Client: How does a nanobody grip a site that mixes greasy side chains, charged groups and exposed backbone? My target is a bacterial L,D-transpeptidase.

Target sequence: MGFLKDVIDKSYSKRVLFVNKKDQRLRLISQGKVYGEFYVTTARSGQTTISCDCKVGGKFRNIVLRGISRSYAKPVSYWIETTKYSYLFGVHDASWRKNFGTHRFLEDGSLGCINMHLKDIITVYNFVSPGDWFIIR

Starting nanobody: DVQLQESGGGLVQAGGSLRLSCAASGSTGGIEFMGWWRQAPGKEREFVARISVLGYEMLADSVKGRFTISIDSAENTLALQMNRLKPEDTAVYYCFARTDRTYWGQGTQVTVSS

This is the structural model for those sequences.
């Protein structure tokens, strides 16, 4: 059981979007119960997916992410961010990624974002609302 | 607190360009990112673009390749360069700035005639 008591306790006040970097899973929790468990891919070696006990900030559809150099642009269909650190990362679909929840490509993890399969992020997107708990450990 | 002053809106023919500006004043040191939303008549507010103080950008797919967002850090001024404008870009454009809360400008009208 990878859950912390405090994450379960938070689920009694609001829904919880819980990302556990150690097991590469995102879990949806409400009223002490897990409503969904999904594979994710977080930052690769040399990069960081930030840990935080945060809230869901914004939810966006059909956006393009562009890095500092403007040398690439990544269209994504779903984006979910925290109220803090939203300029650094978010949860999004990753059509370029075949497998989630593994380290098969040791250097192929994200640059900081939390990647999910499209079908899974649709479920997550519909489950959470701004102000819900967004916990990354 | 942050105050936002928008400028640069107006009437332009399809295919033309406009540059919107948004000057931030007040307690600006806590701004994490600034950006633009727009609202066309009879429609809900729609995200356009934002840029973080570190230079990371997010753009609506509908404006990619046509709009460029930038910050002039020397003047605390956000800019939106809008090229190849289409009638569907017609809207009131609202500047926003994010600290621990979100601040909004009053909006500036952009009208693109065919």
């Amino acid at each position: 059981m990878g859950f912390l008591k405090d994450v379960i306790d938070k689920s009694y006040s609001k829904r919880v979007l819980f990302v556990n970097k150690k097991d590469q899973r995102l879990r949806l929790i409400s009223q002490g119960k897990v409503y969904g468990e999904f594979y994710v891919t977080t930052a690769r070696s040399g990069q960081t997916t930030i840990s935080c006990d945060c809230k869901v900030g914004g939810k966006f559809r059909n956006i393009v992410l562009r890095g500092i150099s403007r040398s690439y642009a990544k269209p994504v269909s779903y984006w979910i961010e925290t109220t803090k650190y939203s300029y650094l990362f978010g949860v999004h679909d990753a059509s370029w990624r075949k497998n989630f929840g593994t380290h098969r490509f040791l250097e192929d993890g994200s640059l900081g974002c939390i990647n999910m399969h499209l079908k899974d992020i649709i479920t997550v997107y519909n489950f959470v609302s701004p102000g819900d708990w967004f916990i990354i450990r | 607190d942050v105050q936002l002053q928008e400028s640069g809106g107006g009437l332009v023919q399809a295919g033309g360009s406009l540059r919107l500006s948004c000057a931030a004043s007040g307690s600006t040191g806590g701004i994490e990112f600034m950006g633009w939303w727009r609202q066309a008549p009879g429609k809900e507010r729609e995200f356009v673009a934002r840029i973080s103080v570190l230079g990371y950008e997010m753009l609506a797919d509908s404006v990619k390749g046509r709009f460029t967002i930038s910050i002039d850090s020397a003047e605390n001024t956000l800019a939106l360069q809008m090229n190849r404008l289409k009638p569907e870009d017609t809207a009131v454009y609202y500047c926003f700035a994010r600290t621990d809360r979100t601040y909004w400008g009053q909006g500036t009208q952009v009208t693109v005639s065919s």

Consultant: It has to cover the nonpolar surface while giving buried polar groups partners. All structures and outcomes here are computed rather than measured. Numbering runs sequentially along each chain, not by an antibody scheme. Each trial edits the incumbent, the best design so far, and is compared with it.

Client: What happens with F33M in CDR1 and E57L in CDR2?

Consultant: The variant ranks lower, with no reliable pose. Binder F33 only grazes target S86, but E57 forms salt bridges with target R66 and R70 and a backbone hydrogen bond with R66. Leucine cannot pair with those charges, a plausible cost, though the edits are not separated.

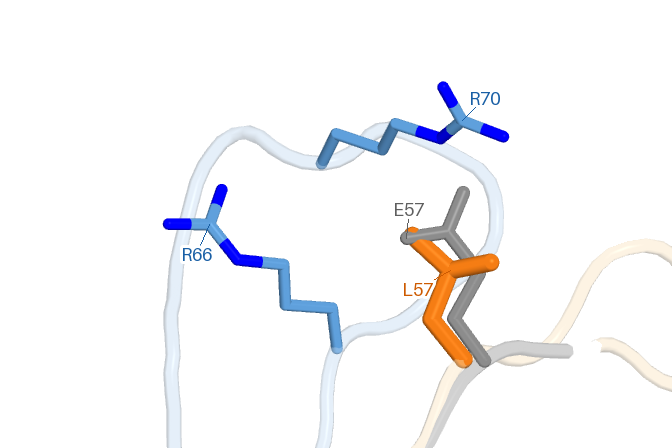
Binder edit E57L near target R66 and R70, with the old side chain gray, the new one orange and target residues blue. These views use one predicted model apiece and draw its polar contacts as dashes; some don't hold up in repeat predictions, and the text doesn't count them.

Client: What about E32N in CDR1, with R50G and Y56F in CDR2?

Consultant: They are predicted to diminish binding sharply, and the placement becomes uncertain. In the incumbent, E32 rests on target Y87, Y56 lies against target G67 and I68, and R50 forms a salt bridge with target E81. Glycine removes that positive charge, but any of the three could contribute.

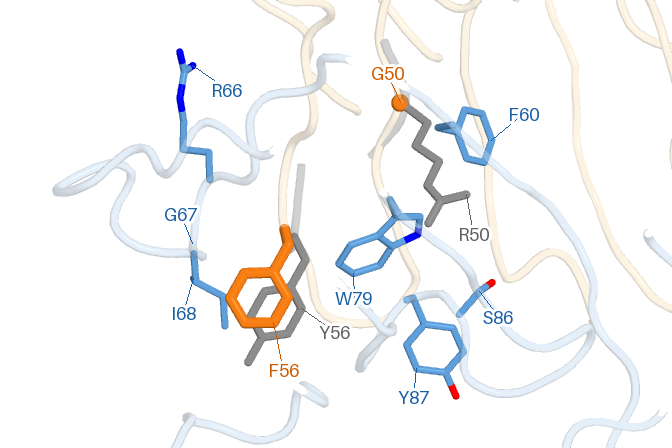
Y56F and R50G, overlaid on the earlier pose, near target G67, I68, W79 and S86.

Client: And Y56F with R98K in CDR3?

Consultant: That pair scores far below the incumbent. Y56 loses its hydroxyl beside target G67 and I68, and R98, which hydrogen-bonds to the backbone of target T83, becomes a shorter cation. Without a dependable pose, the contacts cannot explain so large a drop.

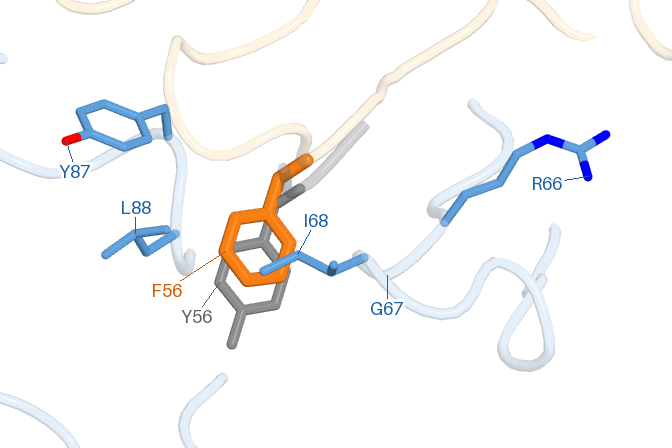
Y56F beside target G67, I68 and Y87.

Client: Suppose Y56F comes with L59T, also in CDR2?

Consultant: This is expected to enhance affinity, and both edits enter the incumbent. The ring at 56 leaves target G67 and I68 for L65, R66 and W79, a largely nonpolar setting that plausibly suits phenylalanine. T59 keeps the backbone hydrogen bond to target V64, and binder D61 gains packing on target N62. Since Y56F also appears in the preceding losses, its companions evidently matter.

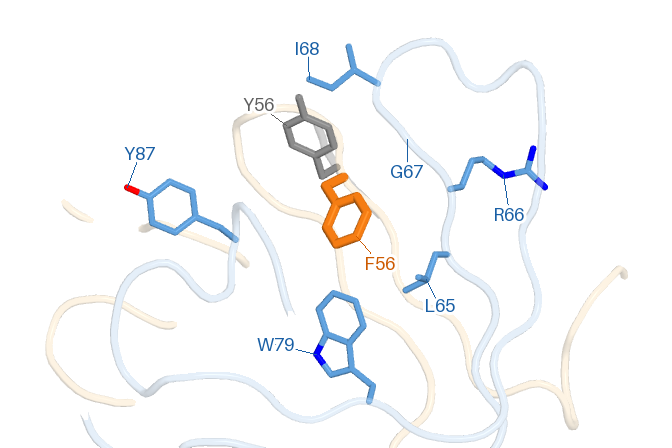
Y56F among target L65, R66, G67, I68 and W79.

Client: How do E32V and M58S fare?

Consultant: The modelled interaction gets much weaker, and no trustworthy pose emerges. E32 lies on target Y87, while M58 in CDR2 nestles against target F60, I63 and W79. A small polar serine would probably leave that hydrophobic patch poorly filled, though E32V may share the blame.

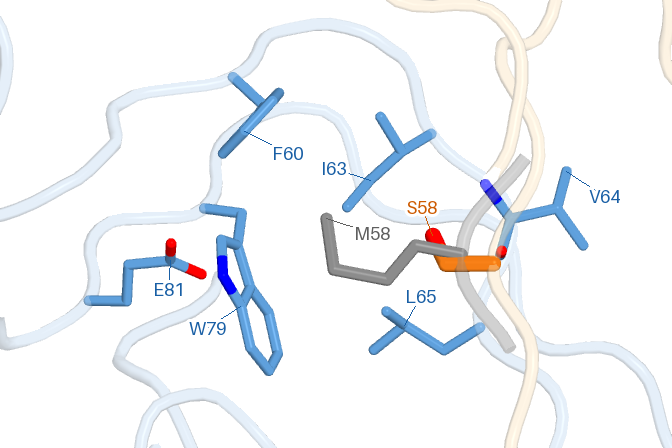
M58S, overlaid on the earlier pose, near target F60, I63 and W79.

Client: What of R50G, I51V and E57R, all in CDR2?

Consultant: The design ranks far lower and cannot be placed with confidence. I51 merely brushes target R70. R50G, however, removes the salt bridge to target E81 and a hydrogen bond to the backbone of target S86, while E57R puts a positive charge near target R66 and R70. Spoiled charge pairing is a reasonable inference.

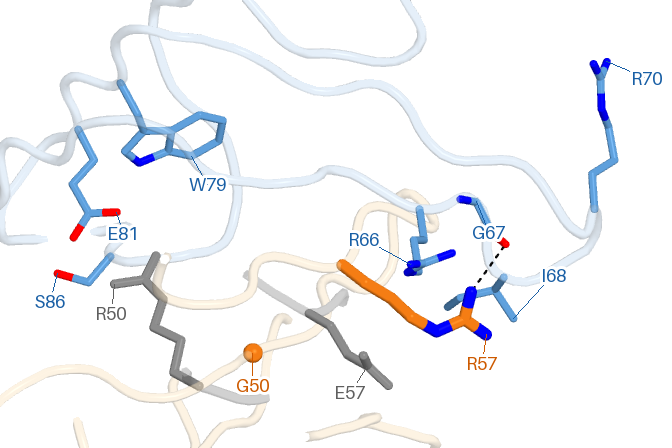
E57R and R50G near target R66, R70, E81 and S86.

Client: Next, V53T and G55S in CDR2, with R98K?

Consultant: These are predicted to boost binding, and all three carry forward. G55 only skims the target, whereas S55 makes a backbone-to-backbone hydrogen bond with target I68 and another bond to the backbone of target Y87. Binder F56 gives up packing on target R66 and gains Y87 and L88. T53 goes from no steady contact to grazing target I68, and K98 now only brushes target T83. Better seating of CDR2 may explain the gain, but no edit is isolated.

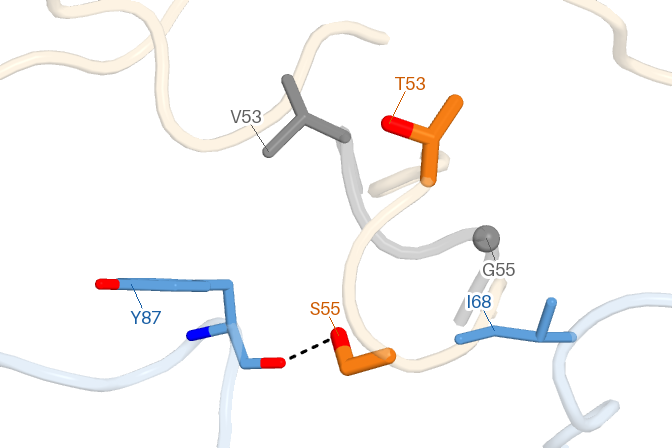
G55S and V53T near target I68 and Y87, with the old binder overlaid on the new pose.

Client: What do S55K, F56Y and E57V do?

Consultant: They are expected to reduce affinity greatly. K55 loses both of serine's hydrogen bonds and just grazes target R66. Y56 leaves target L65, W79, Y87 and L88 for G67 and I68, as in the starting design, perhaps because its hydroxyl is costly to bury. V57 keeps the backbone bond to target R66 but loses the packing there and the salt bridge to target R70.

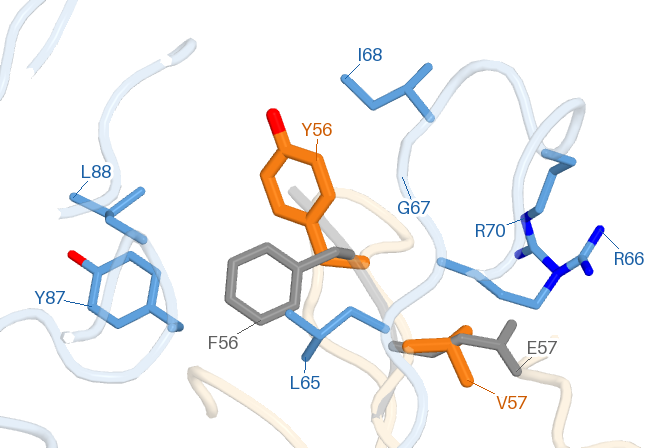
F56Y and E57V near target L65, R66, G67, I68 and R70.

Client: And F33Y with T102E in CDR3?

Consultant: The pair scores below the incumbent. F33 sits against target Y87, but Y33 only skims target E81, S86 and Y87. Binder S55 loses both hydrogen bonds, and F56 trades target L88 for R66. Position 102 has no steady contact before or after, so any effect it has is presumably indirect.

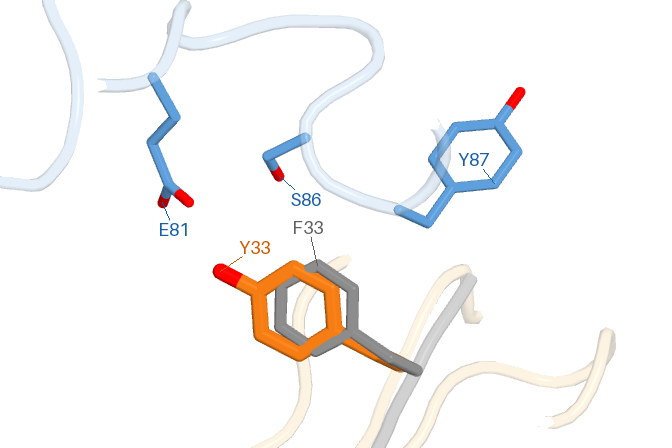
F33Y beside target E81, S86 and Y87.

Client: How about S55G, F56L and T59R?

Consultant: Predicted binding diminishes steeply, leaving no credible pose. The edits remove the hydroxyl at 55, shrink the side chain lying on target L65, W79, Y87 and L88, and put a long cation where T59 bonds to the backbone of target V64. Their effects cannot be disentangled.

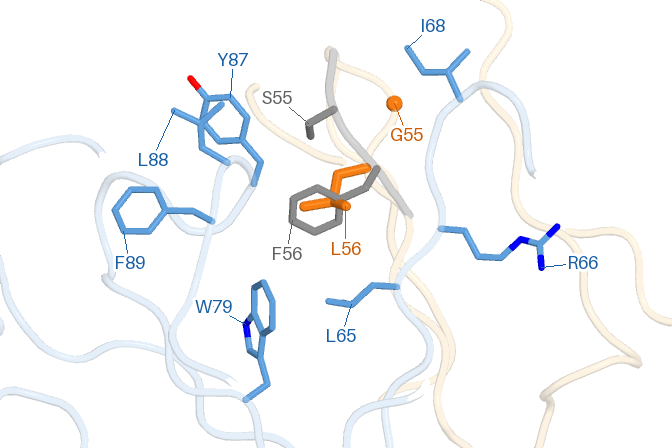
F56L and S55G near target L65, I68, W79, Y87 and L88.

Client: What if F56L is paired with F33Y?

Consultant: It ranks lower. Position 33 exchanges packing on target Y87 for a hydrogen bond to target S86. L56 still reaches target W79, Y87 and L88 and adds a backbone bond with Y87, but loses L65, while binder S55 loses its bond to target I68. Leucine may fill this space less completely than a ring.

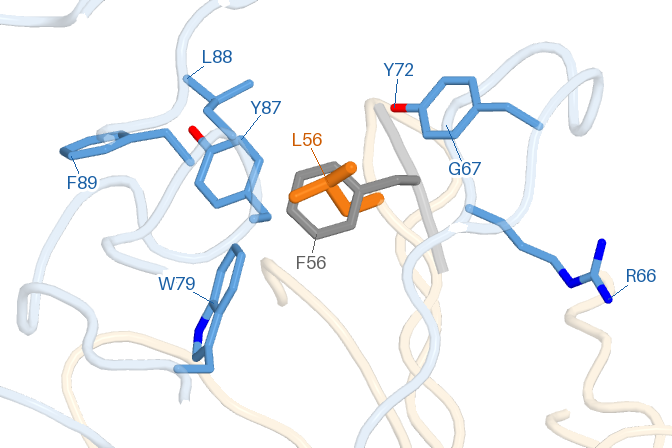
F56L among target W79, Y87 and L88.

Client: And R50I with F56I?

Consultant: The modelled interaction becomes far weaker, with no settled placement. Isoleucine at 50 cannot replace arginine's bonds to target E81 and S86. At 56 it is still hydrophobic, but its branched shape may fit poorly against target W79 and Y87.

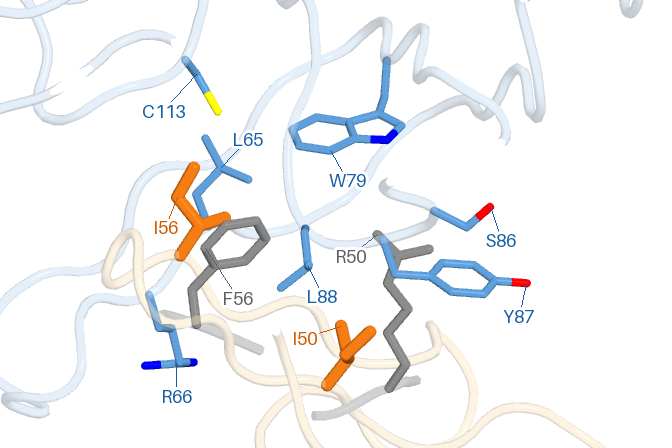
F56I and R50I near target L65, W79, S86, Y87 and L88.

Client: What comes of L54I and S55G in CDR2?

Consultant: The variant ranks about level, so the incumbent stays. G55 loses serine's hydrogen bonds, and binder F56 trades target Y87 and L88 for R66. Meanwhile I54 packs against target I68, which leucine only grazes, and binder S52 settles onto target Y87. The new packing may offset the losses, suggesting that serine's bonds are replaceable.

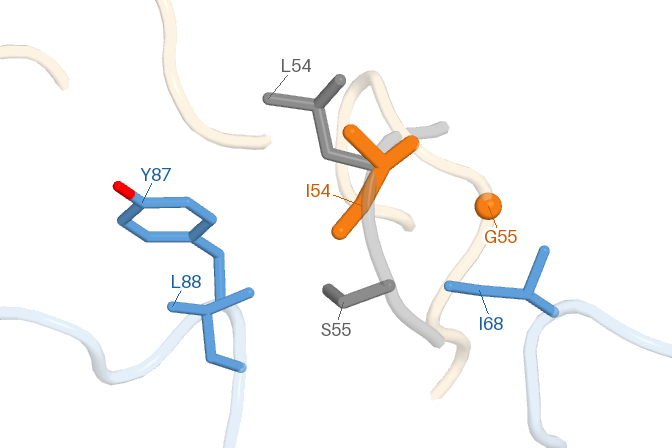
S55G and L54I near target I68, Y87 and L88, with the old binder overlaid on the new pose.

Client: How about F33Y and L54K, with R101T in CDR3?

Consultant: This scores above the incumbent, and all three edits are kept. Y33 retains phenylalanine's packing on target Y87 while adding both packing and a hydrogen bond with target S86. Position 54 goes from brushing target I68 and Y87 to brushing only Y87, and 101 has no steady contact either way. Tyrosine's combined contacts may help, but F33Y also appears in losing variants, so the credit belongs to the set.

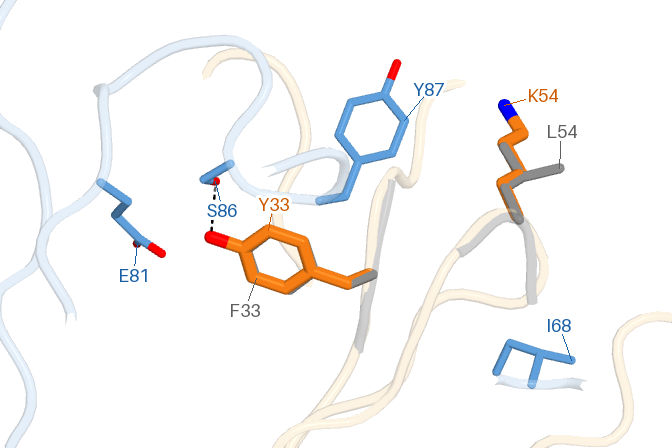
F33Y and L54K near target I68, S86 and Y87.

Client: What about S52N and F56H?

Consultant: Expected affinity is heavily reduced, and the pose is unreliable. S52 in CDR2 only lightly touches target I68 and Y87. Histidine keeps a ring at 56, but brings polar nitrogens toward target L65, W79, Y87 and L88, probably a poor match, although the larger asparagine could also interfere.

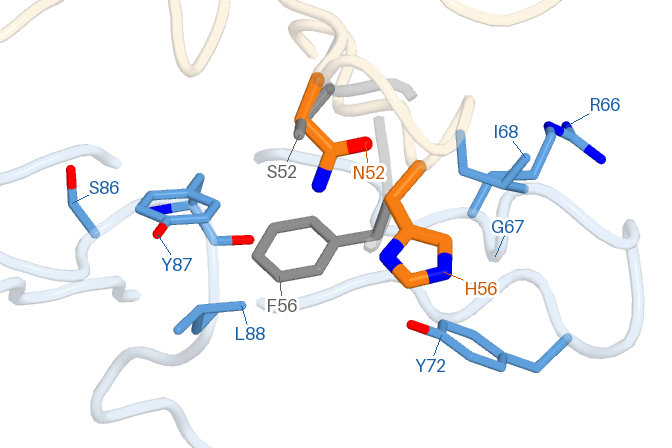
F56H and S52N, overlaid on the earlier pose, near target I68, Y87 and L88.

Client: And S52F with E57Y?

Consultant: They rank far lower, without a convincing pose. Tyrosine cannot keep the salt bridge that E57 makes with target R66 in this incumbent. Phenylalanine at 52 adds considerable bulk near target I68 and Y87 and might crowd the loop.

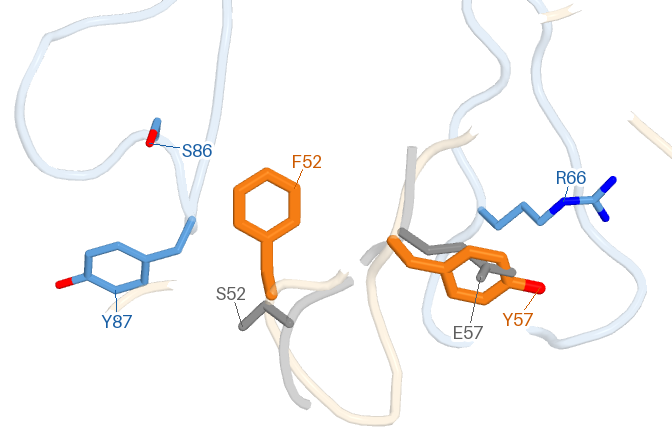
E57Y and S52F near target R66, S86 and Y87.

Client: What happens with Y33E, T59K and K98N?

Consultant: The result scores far below the incumbent, and its placement is uncertain. E33 removes the ring lying on target S86 and Y87. K59 adds charge where threonine bonds to the backbone of target V64. N98 may be too short to reach the backbone of target T83, to which K98 hydrogen-bonds in this incumbent. Any of these could matter.

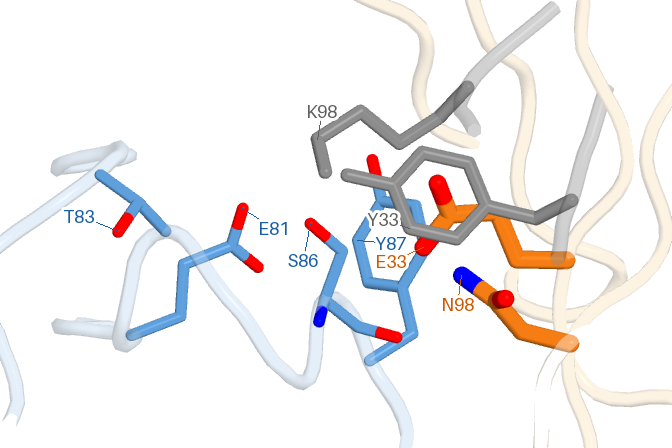
Y33E and K98N near target T83, S86 and Y87.

Client: Which design comes out best overall?

Consultant: The one carrying F33Y, V53T, L54K, G55S, Y56F, L59T, R98K and R101T. It ranks far higher than the start, and its predicted interface is confident.

Final sequence: DVQLQESGGGLVQAGGSLRLSCAASGSTGGIEYMGWWRQAPGKEREFVARISTKSFEMTADSVKGRFTISIDSAENTLALQMNRLKPEDTAVYYCFAKTDTTYWGQGTQVTVSS

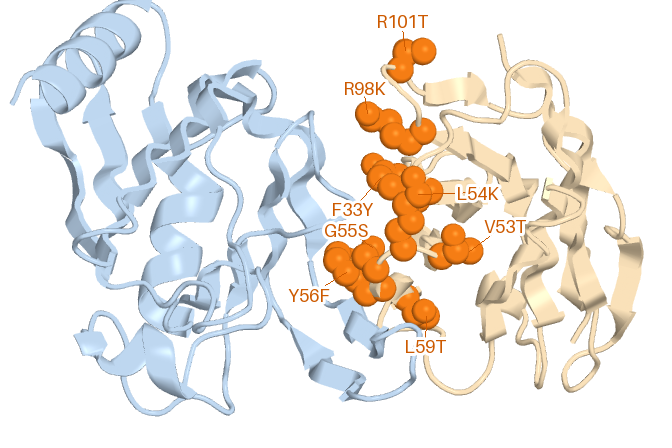
The whole final complex, with the target pale blue, the binder pale orange and side chains that differ from the start as orange spheres.

Client: So what does this target want from a binder?

Consultant: The predictions favor a hydrophobic center flanked by matched charges. Binder F56 covers target L65, W79, Y87 and L88, while M58 and framework residues W37 and F47 together cover the patch around target F60 and I63. A cation at binder 50 pairs with target E81, and an anion at 57 with target R66 or R70.

Backbone bonds from binder 57, 59 and 61 run along target R66, V64 and N62. Around them, the predictions favor a small residue at 55, an aromatic at 33 against target S86 and Y87, and a long hydrogen-bond donor at 98 for target T83.

They disfavor variants that remove either charge, shrink M58, enlarge S52, put long cations at 55 or 59, or replace F56 with an aliphatic or more polar side chain. Because these edits all come in groups, each preference is an inference, and the same edit can fare differently with different companions.